Side-chain changes in a minibinder designed against a bacterial cytidine deaminase

The target is a bacterial cytidine deaminase, or possibly one domain of it. Its binding site combines β-strand residues with the surrounding helices and loops.

Target sequence: MSGRPDWDTYFIQLAEAVKQRSPDFTKVGAVMVSQKDHRIIACGYNGLPQGISDDIDWNDRDLVHSMVIHAEANCILYANSKFENTTMYISKSPCTKCIKLIAAAQIRKIVYKEPYKDIELVKRLCDIFKIELVQFCN

Starting binder, 63 residues: DDEHIITLGDPDNKGVQHVYRLILHREDGEATSELIDLDDPSEEISEDVRQLAEKFYDVFKNL

Backbone model:
Amino acid sequence: MSGRPDWDTYFIQLAEAVKQRSPDFTKVGAVMVSQKDHRIIACGYNGLPQGISDDIDWNDRDLVHSMVIHAEANCILYANSKFENTTMYISKSPCTKCIKLIAAAQIRKIVYKEPYKDIELVKRLCDIFKIELVQFCN
Amino acid sequence: DDEHIITLGDPDNKGVQHVYRLILHREDGEATSELIDLDDPSEEISEDVRQLAEKFYDVFKNL
Repeated sequence: MSGRPDWDTYFIQLAEAVKQRSPDFTKVGAVMVSQKDHRIIACGYNGLPQGISDDIDWNDRDLVHSMVIHAEANCILYANSKFENTTMYISKSPCTKCIKLIAAAQIRKIVYKEPYKDIELVKRLCDIFKIELVQFCN
Repeated sequence: DDEHIITLGDPDNKGVQHVYRLILHREDGEATSELIDLDDPSEEISEDVRQLAEKFYDVFKNL
């Protein structure tokens, strides 16, 4: 091995590690990173709200989907108040509902590894909201 | 001096979602870390949370 991974590789690998903590069958992890100095601001996976026990019926999919907060939303909620010049690295492309939250948080760049459902609408929303959407390719 | 603060959520030892703060500090080239359970600062932090925090510390150490 001749050197360090580049930043995008590094942060996507961290998002992949974060997703492993998700109790959901569809595991997603996300990491918010400052473009200014590459500091990590927050991370999150799709999981239960703060204060809720994970001792629930994970096979009750309607209940789980009603309770689980998406990785990107958890990142935004956990972050300290510096969104300026921030990139969100995420293991799967965000859903359209999360794109709205990302836009409201004033995050202007998303790097995702795997495309997910509604990707064409997500691309259009990112264009409208002036969010740079980049797929990570190995 | 250099200080970075990372916020993350994960279950405690009872399976209850807590928010943690990982404080990373560098002074004179020496990196240190502190991990705090914001929901219960006195509670022993689980190995799962420590391992997750360690991944973030390793990134910071190499900056």

All structures and binding outcomes here are computational predictions rather than laboratory measurements. Initially, the binder's first strand runs along target R39, I40 and C43, its second strand meets the target loop from L48 to D54, and its helix covers target Y10, L14, V18 and R21. Each candidate is made from the running best, and its changes are carried forward only if it improves on that design.

Candidate 1. L8M and G9V alter the first strand, where L8 grazes target C43 and Y78, and G9 grazes target Y45 and Y78. Relative to the starting design, the pair is predicted to be highly detrimental to binding. No reliable pose emerges, so contacts cannot explain the loss, and the starting design stays.

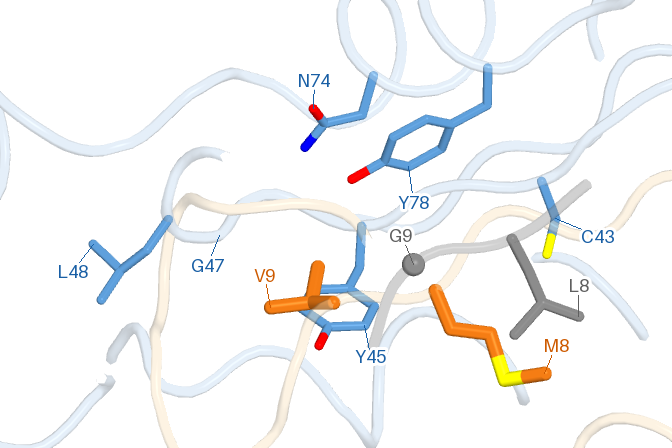
L8M and G9V overlaid on the earlier pose near target C43, Y45 and Y78, with old side chains gray, new ones orange and target residues blue. Only one of the repeated predictions is pictured each time, with dashes for its possible hydrogen bonds; some don't hold up in repeat predictions, and the text doesn't count them.

Candidate 2. G15Y replaces a second-strand glycine that shares a backbone hydrogen bond with target D54, and V59I enlarges a helix residue resting on target Y10, L14 and I40. With these changes, the modelled interaction is severely undermined. The binder's placement becomes uncertain; either position may lack room for added bulk.

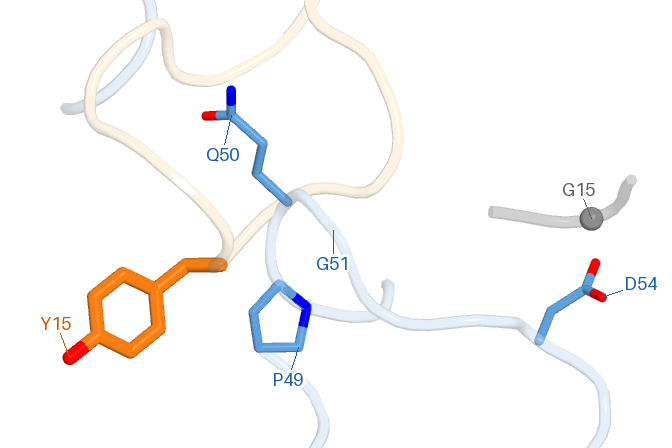
G15Y overlaid on the earlier pose beside target P49, Q50, G51 and D54.

Candidate 3. D10L replaces a first-strand aspartate that forms a salt bridge with target R21 and a hydrogen bond with Y45, while F56M replaces a helix residue lying against target V18, I40 and C43. When both are introduced, the complex is predicted to be tighter, and this becomes the running best. Binder L10 contacts target C43, and M56 retains target I40 and C43. Binder G9 gains a backbone hydrogen bond with target C43 and binder P11 settles against target R21 and Y45, although the second strand loses contacts, including its bond to target D54. Closer pairing of the first strand may outweigh the lost salt bridge, but neither change can be credited alone.

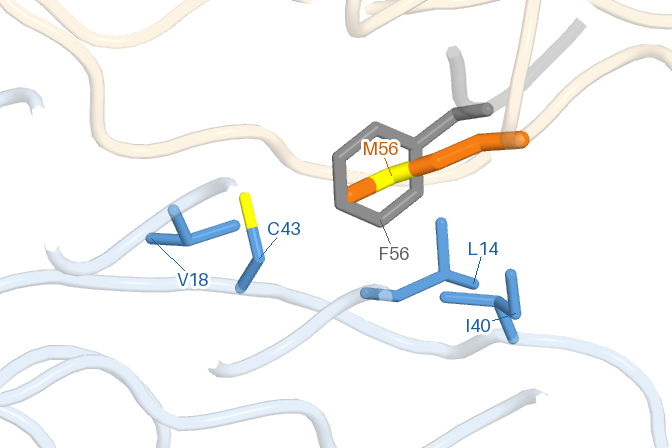
F56M among target L14, V18, I40 and C43.

Candidate 4. Q17R changes a second-strand glutamine that lies against target Y45, Q50 and Y78 and hydrogen-bonds to Y78 and the backbones of L48 and G51. This variant is expected to bind much less tightly than the running best. It has no dependable pose, perhaps because a long, charged side chain fits poorly where a neutral amide sits.

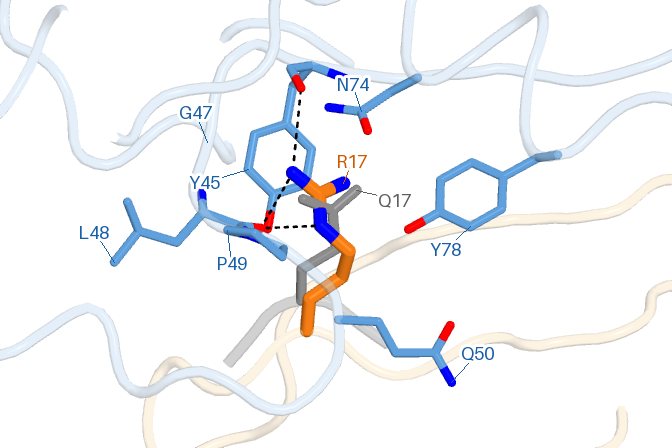
Q17R near target Y45, L48, Q50 and Y78.

Candidate 5. N62Q lengthens a residue at the end of the helix that only brushes target R4. Set against the running best, the variant is a stronger predicted binder and is kept. The new glutamine makes only marginal contact with target W7, so the contacts leave the gain unexplained.

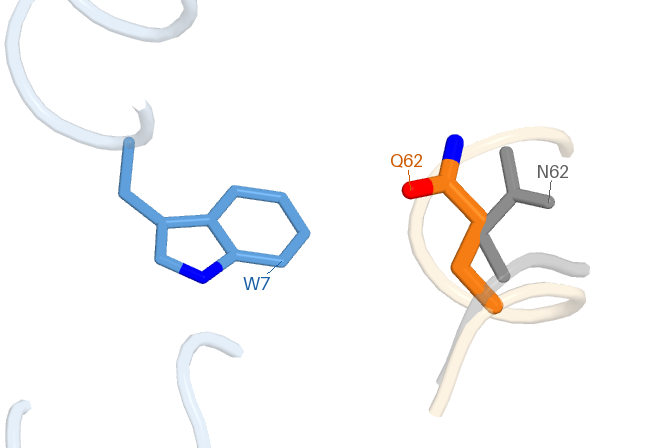
N62Q beside target W7.

Candidate 6. G9V adds a side chain where the first strand pairs with the backbone of target C43, and K55L replaces a helix lysine that touches target L14 and has a backbone hydrogen bond with Y10. Together they are predicted to benefit binding, and both are carried forward. Binder V9 keeps the pairing and reaches target N74 and Y78, while L55 stays on target L14. Binder L10 loosens from target C43, and Q17 loses its bonds to target G51 and Y78. Added nonpolar packing plausibly drives the gain. G9V also appears in candidate 1, so its effect may depend on the surrounding sequence.

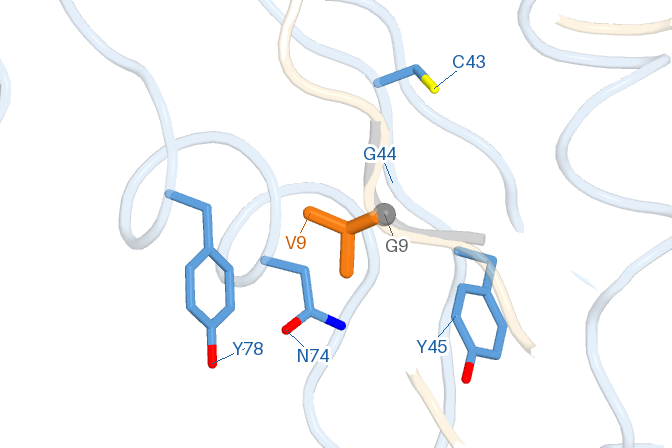
G9V near target C43, N74 and Y78.

Candidate 7. V16L and Q17N alter the second strand, where V16 skims target G51, I52 and S53, and Q17 contacts target Y45, P49 and Q50 while bonding to the L48 backbone. Due to this pair, the predicted interaction is greatly undermined. No pose is trustworthy, though the shorter asparagine may be unable to reach target L48.

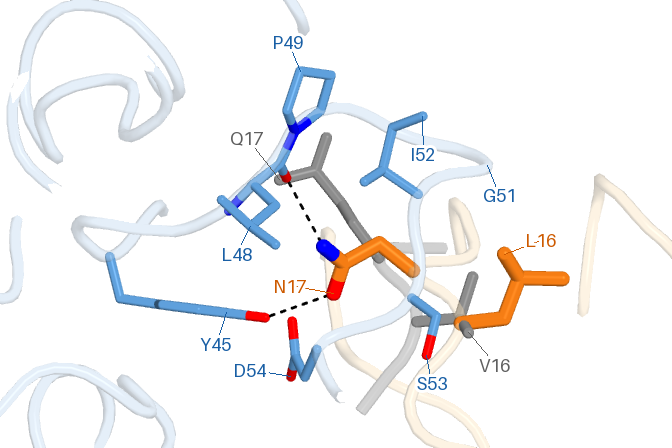
V16L and Q17N beside target Y45, L48, P49, G51 and S53.

Candidate 8. H4K replaces a first-strand histidine that leans on target R39 and hydrogen-bonds to the I40 backbone, and L63R replaces the terminal leucine nestled against target W7, H38 and R39. When they are introduced, the computed complex is far weaker. Its geometry is unresolved, but repulsion between the new positive charges and target R39 is a reasonable suspicion.

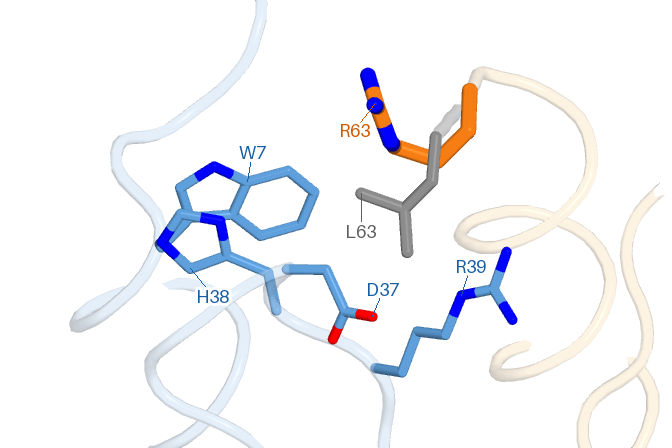
L63R overlaid on the earlier pose near target W7, D37, H38 and R39.

Candidate 9. L63M alone changes the same leucine on target W7, H38 and R39. This variant is predicted to bind less tightly than the running best. Methionine keeps target H38 and R39 but loses W7, and binder V59 parts from target F11. Leucine's branched shape probably fills this corner better.

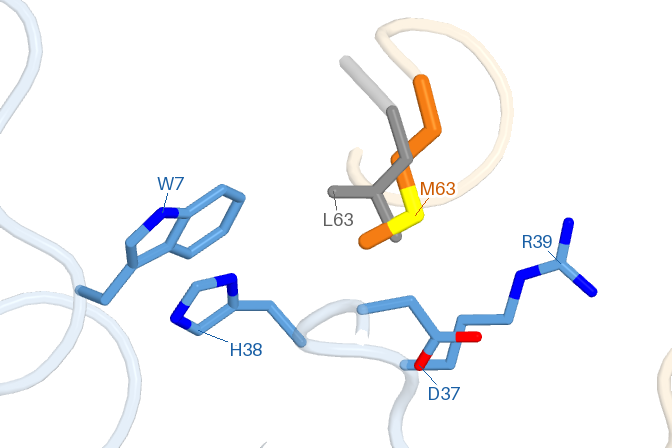
L63M near target W7, H38 and R39.

Candidate 10. H4F and L63Y put larger aromatic groups in place of the histidine bonded to target I40 and the leucine against target W7. Set against the running best, the variant is a much weaker binder in the prediction. It cannot be placed reliably; phenylalanine lacks histidine's hydrogen-bonding atoms, and tyrosine may crowd the terminal site.

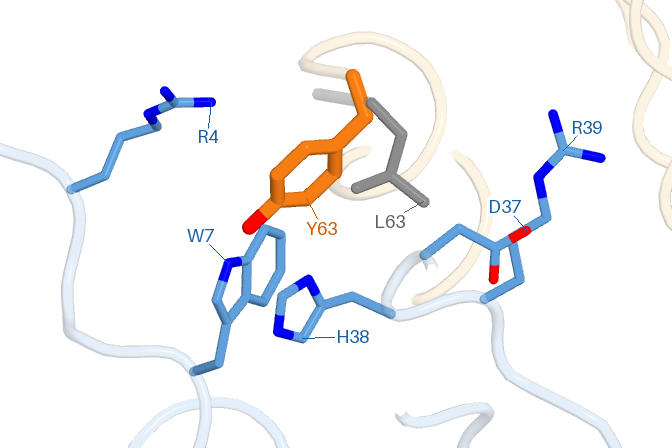
L63Y overlaid on the earlier pose near target R4, W7, H38 and R39.

Candidate 11. H4R replaces the histidine beside target R39, and L52M replaces a helix leucine seated on target A17, V18 and R21. The combination is expected to be strongly detrimental to binding. Without a credible pose, charge repulsion from target R39 and poorer helix packing both remain possible causes.

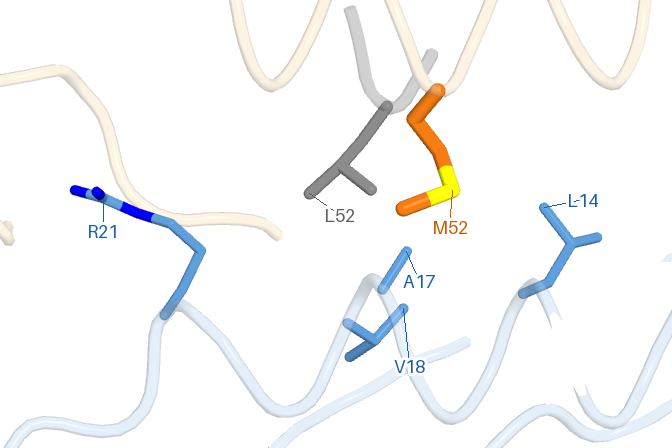
L52M beside target L14, A17, V18 and R21.

Candidate 12. D2V and L10F alter the first strand, where D2 forms a salt bridge with target R39 and L10 lightly touches target V18, R21, C43 and Y45. With these changes, the modelled interaction is badly undermined. No clear pose results, which could reflect the missing charge pair, the bulkier ring or both.

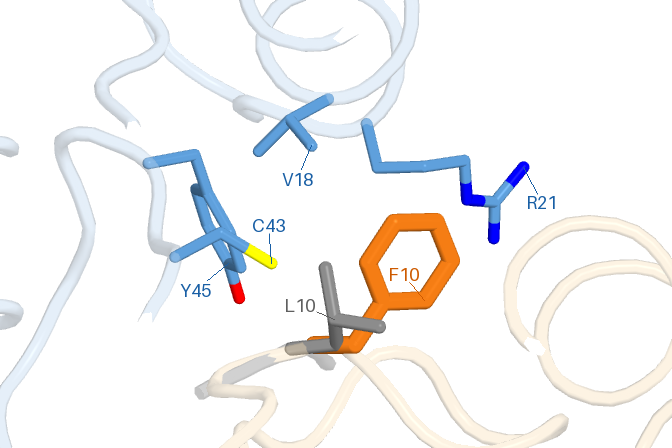
L10F near target V18, R21, C43 and Y45.

Candidate 13. V9L enlarges the strand valine against target N74 and Y78, and L52Q puts a polar group where leucine covers target A17, V18 and R21. When both are introduced, the predicted complex is much weaker. The pose is uncertain; leucine may overfill the valine's space, and glutamine may suit the nonpolar helix surface poorly.

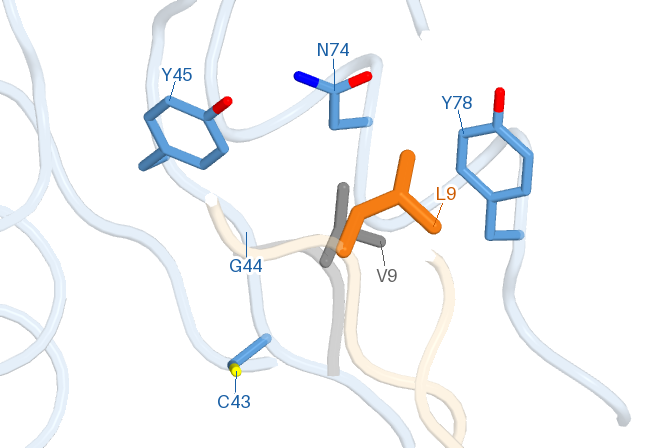
V9L overlaid on the earlier pose near target C43, N74 and Y78.

Candidate 14. H4E replaces the histidine bonded to target I40, and Q62L replaces a helix glutamine that now touches target R4 and hydrogen-bonds to Y10. This variant is computed to bind far less tightly than the running best. It lacks a convincing pose, possibly because neither new side chain normally donates a hydrogen bond.

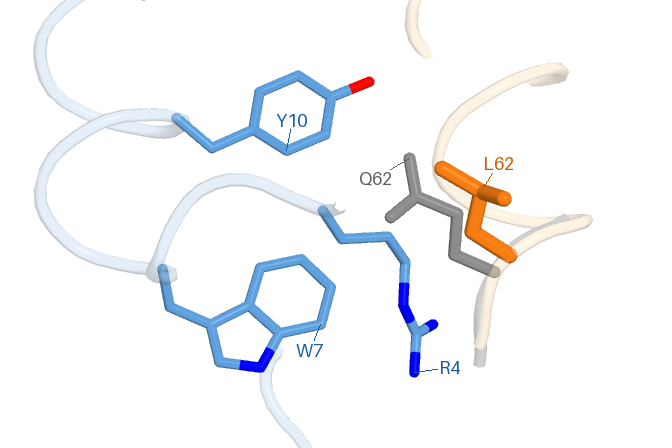
Q62L overlaid on the earlier pose near target R4, W7 and Y10.

Candidate 15. L8M changes a first-strand leucine resting on target C43, and D39S changes a loop aspartate hydrogen-bonded to target Q50. Set against the running best, the variant is a stronger predicted binder and takes its place. Both new residues keep the same partners, so contacts do not account for the gain. The design now carries both changes from candidate 1, showing that a pair unfavorable in one sequence can be accommodated in another.

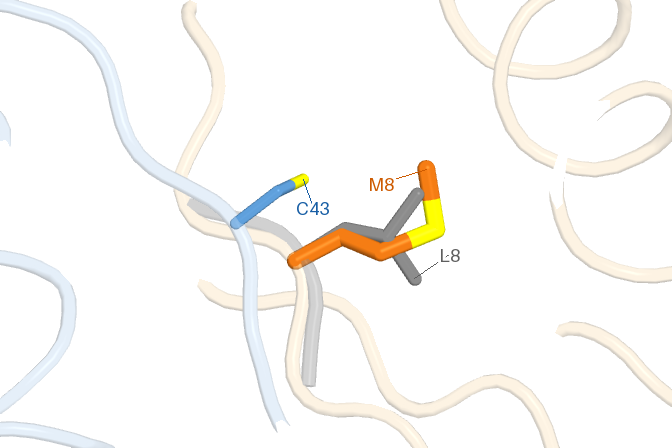
L8M beside target C43.

Candidate 16. H4N replaces the histidine at target R39 and I40, and D37N changes a third-strand residue with no lasting target contact. The pair is predicted to be about neutral for binding and is not kept. Binder N4 preserves both the contact with target R39 and the bond to the I40 backbone, and binder M56 picks up target L14. Given the candidates with lysine, phenylalanine, arginine and glutamate here, position 4 seems to prefer a compact, uncharged hydrogen-bond donor.

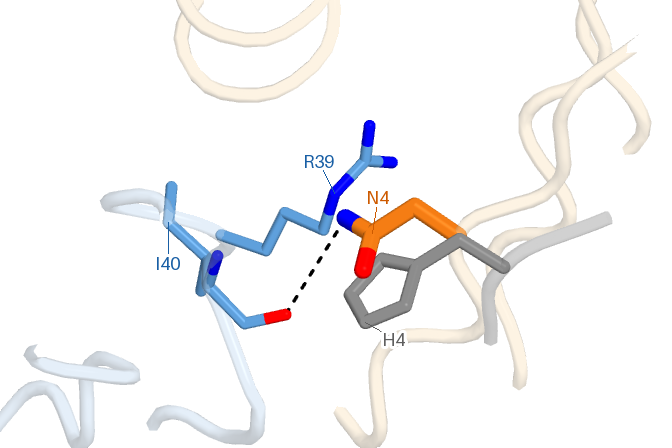
H4N beside target R39 and I40.

Candidate 17. A31V in the third strand and S42G in a loop change residues that do not consistently touch the target. With them, the modelled interaction is essentially undisturbed, and the running best stands. Binder M56 again picks up target L14, but both new residues stay off the interface, which probably explains the tolerance.

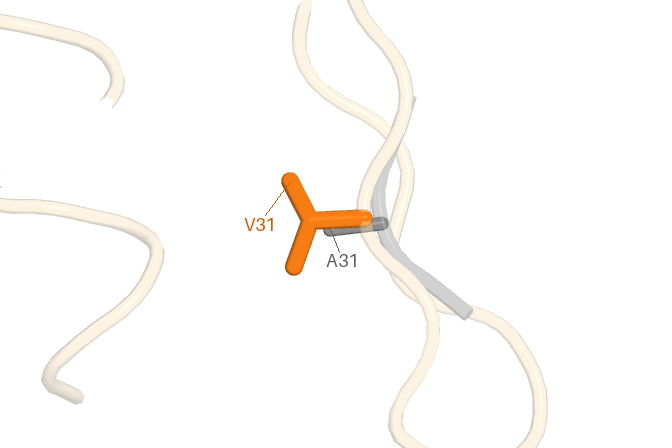
A31V, with no target residue near enough to draw.

Candidate 18. Q17R is tried in the current sequence, where the glutamine contacts target Y45, P49 and Q50 and bonds to the L48 backbone. When it is introduced, the complex is predicted to be far weaker. Arginine keeps the packing partners but bonds to target N74 instead of L48, and binder S39 loses its bond to target Q50. Together with candidates 4 and 7, this suggests that the site favors glutamine's length and neutral amide.

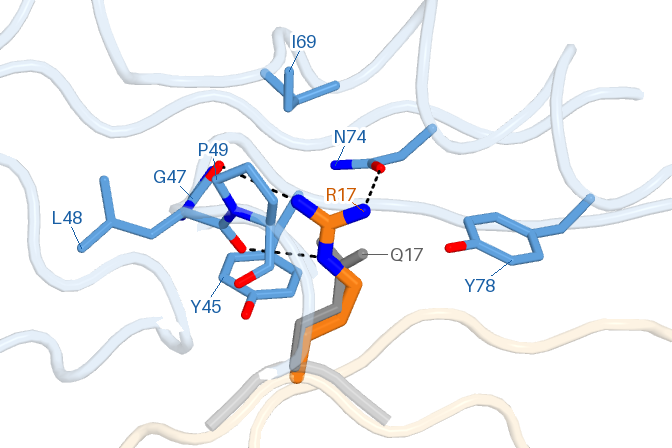
Q17R among target Y45, L48, P49, N74 and Y78.

The best design overall is candidate 15, which carries L8M, G9V, D10L, D39S, K55L, F56M and N62Q. It is predicted to bind far better than the starting design, and its interface is modelled with confidence.

Final sequence: DDEHIITMVLPDNKGVQHVYRLILHREDGEATSELIDLSDPSEEISEDVRQLAELMYDVFKQL

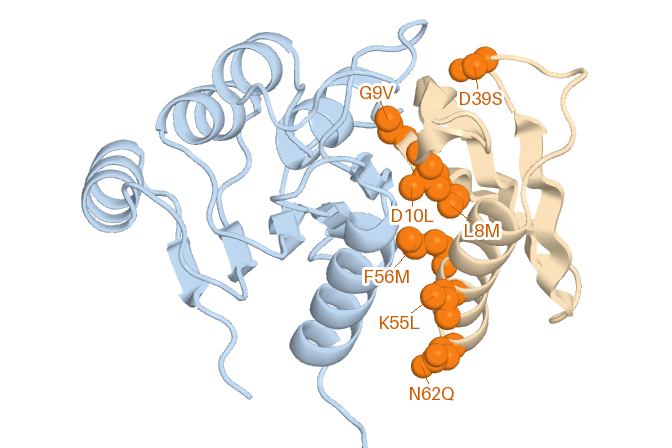
The final complex, with the target pale blue, the binder pale orange and side chains that differ from the start shown as orange spheres.

The predictions favor a first strand that pairs with the backbone of target I41 and C43 through binder T7 and V9, supported by nonpolar I6, M8 and P11. Valine at position 9 also reaches target N74 and Y78. Near target R39, they favor an acid at binder position 2 and histidine or asparagine at 4, although these preferences are inferred from paired changes. At the target loop around L48 and Q50, they favor glutamine at binder position 17, with a small hydrogen-bonding residue at 39.

Along the helix, the favored surface is nonpolar: binder L52, L55, M56 and V59 cover the target's helical face from W7 to R21, together with I40 and C43. Polar contacts flank this patch, joining binder D48 to target R21 and binder Q62 to target Y10, and a terminal leucine sits against target W7. Single changes argue most directly for glutamine over asparagine at 62, and against arginine at 17 or methionine at 63. Paired changes also caution against adding positive charge near target R39, enlarging binder V9, L10, G15 or V59, shortening Q17 and replacing L52.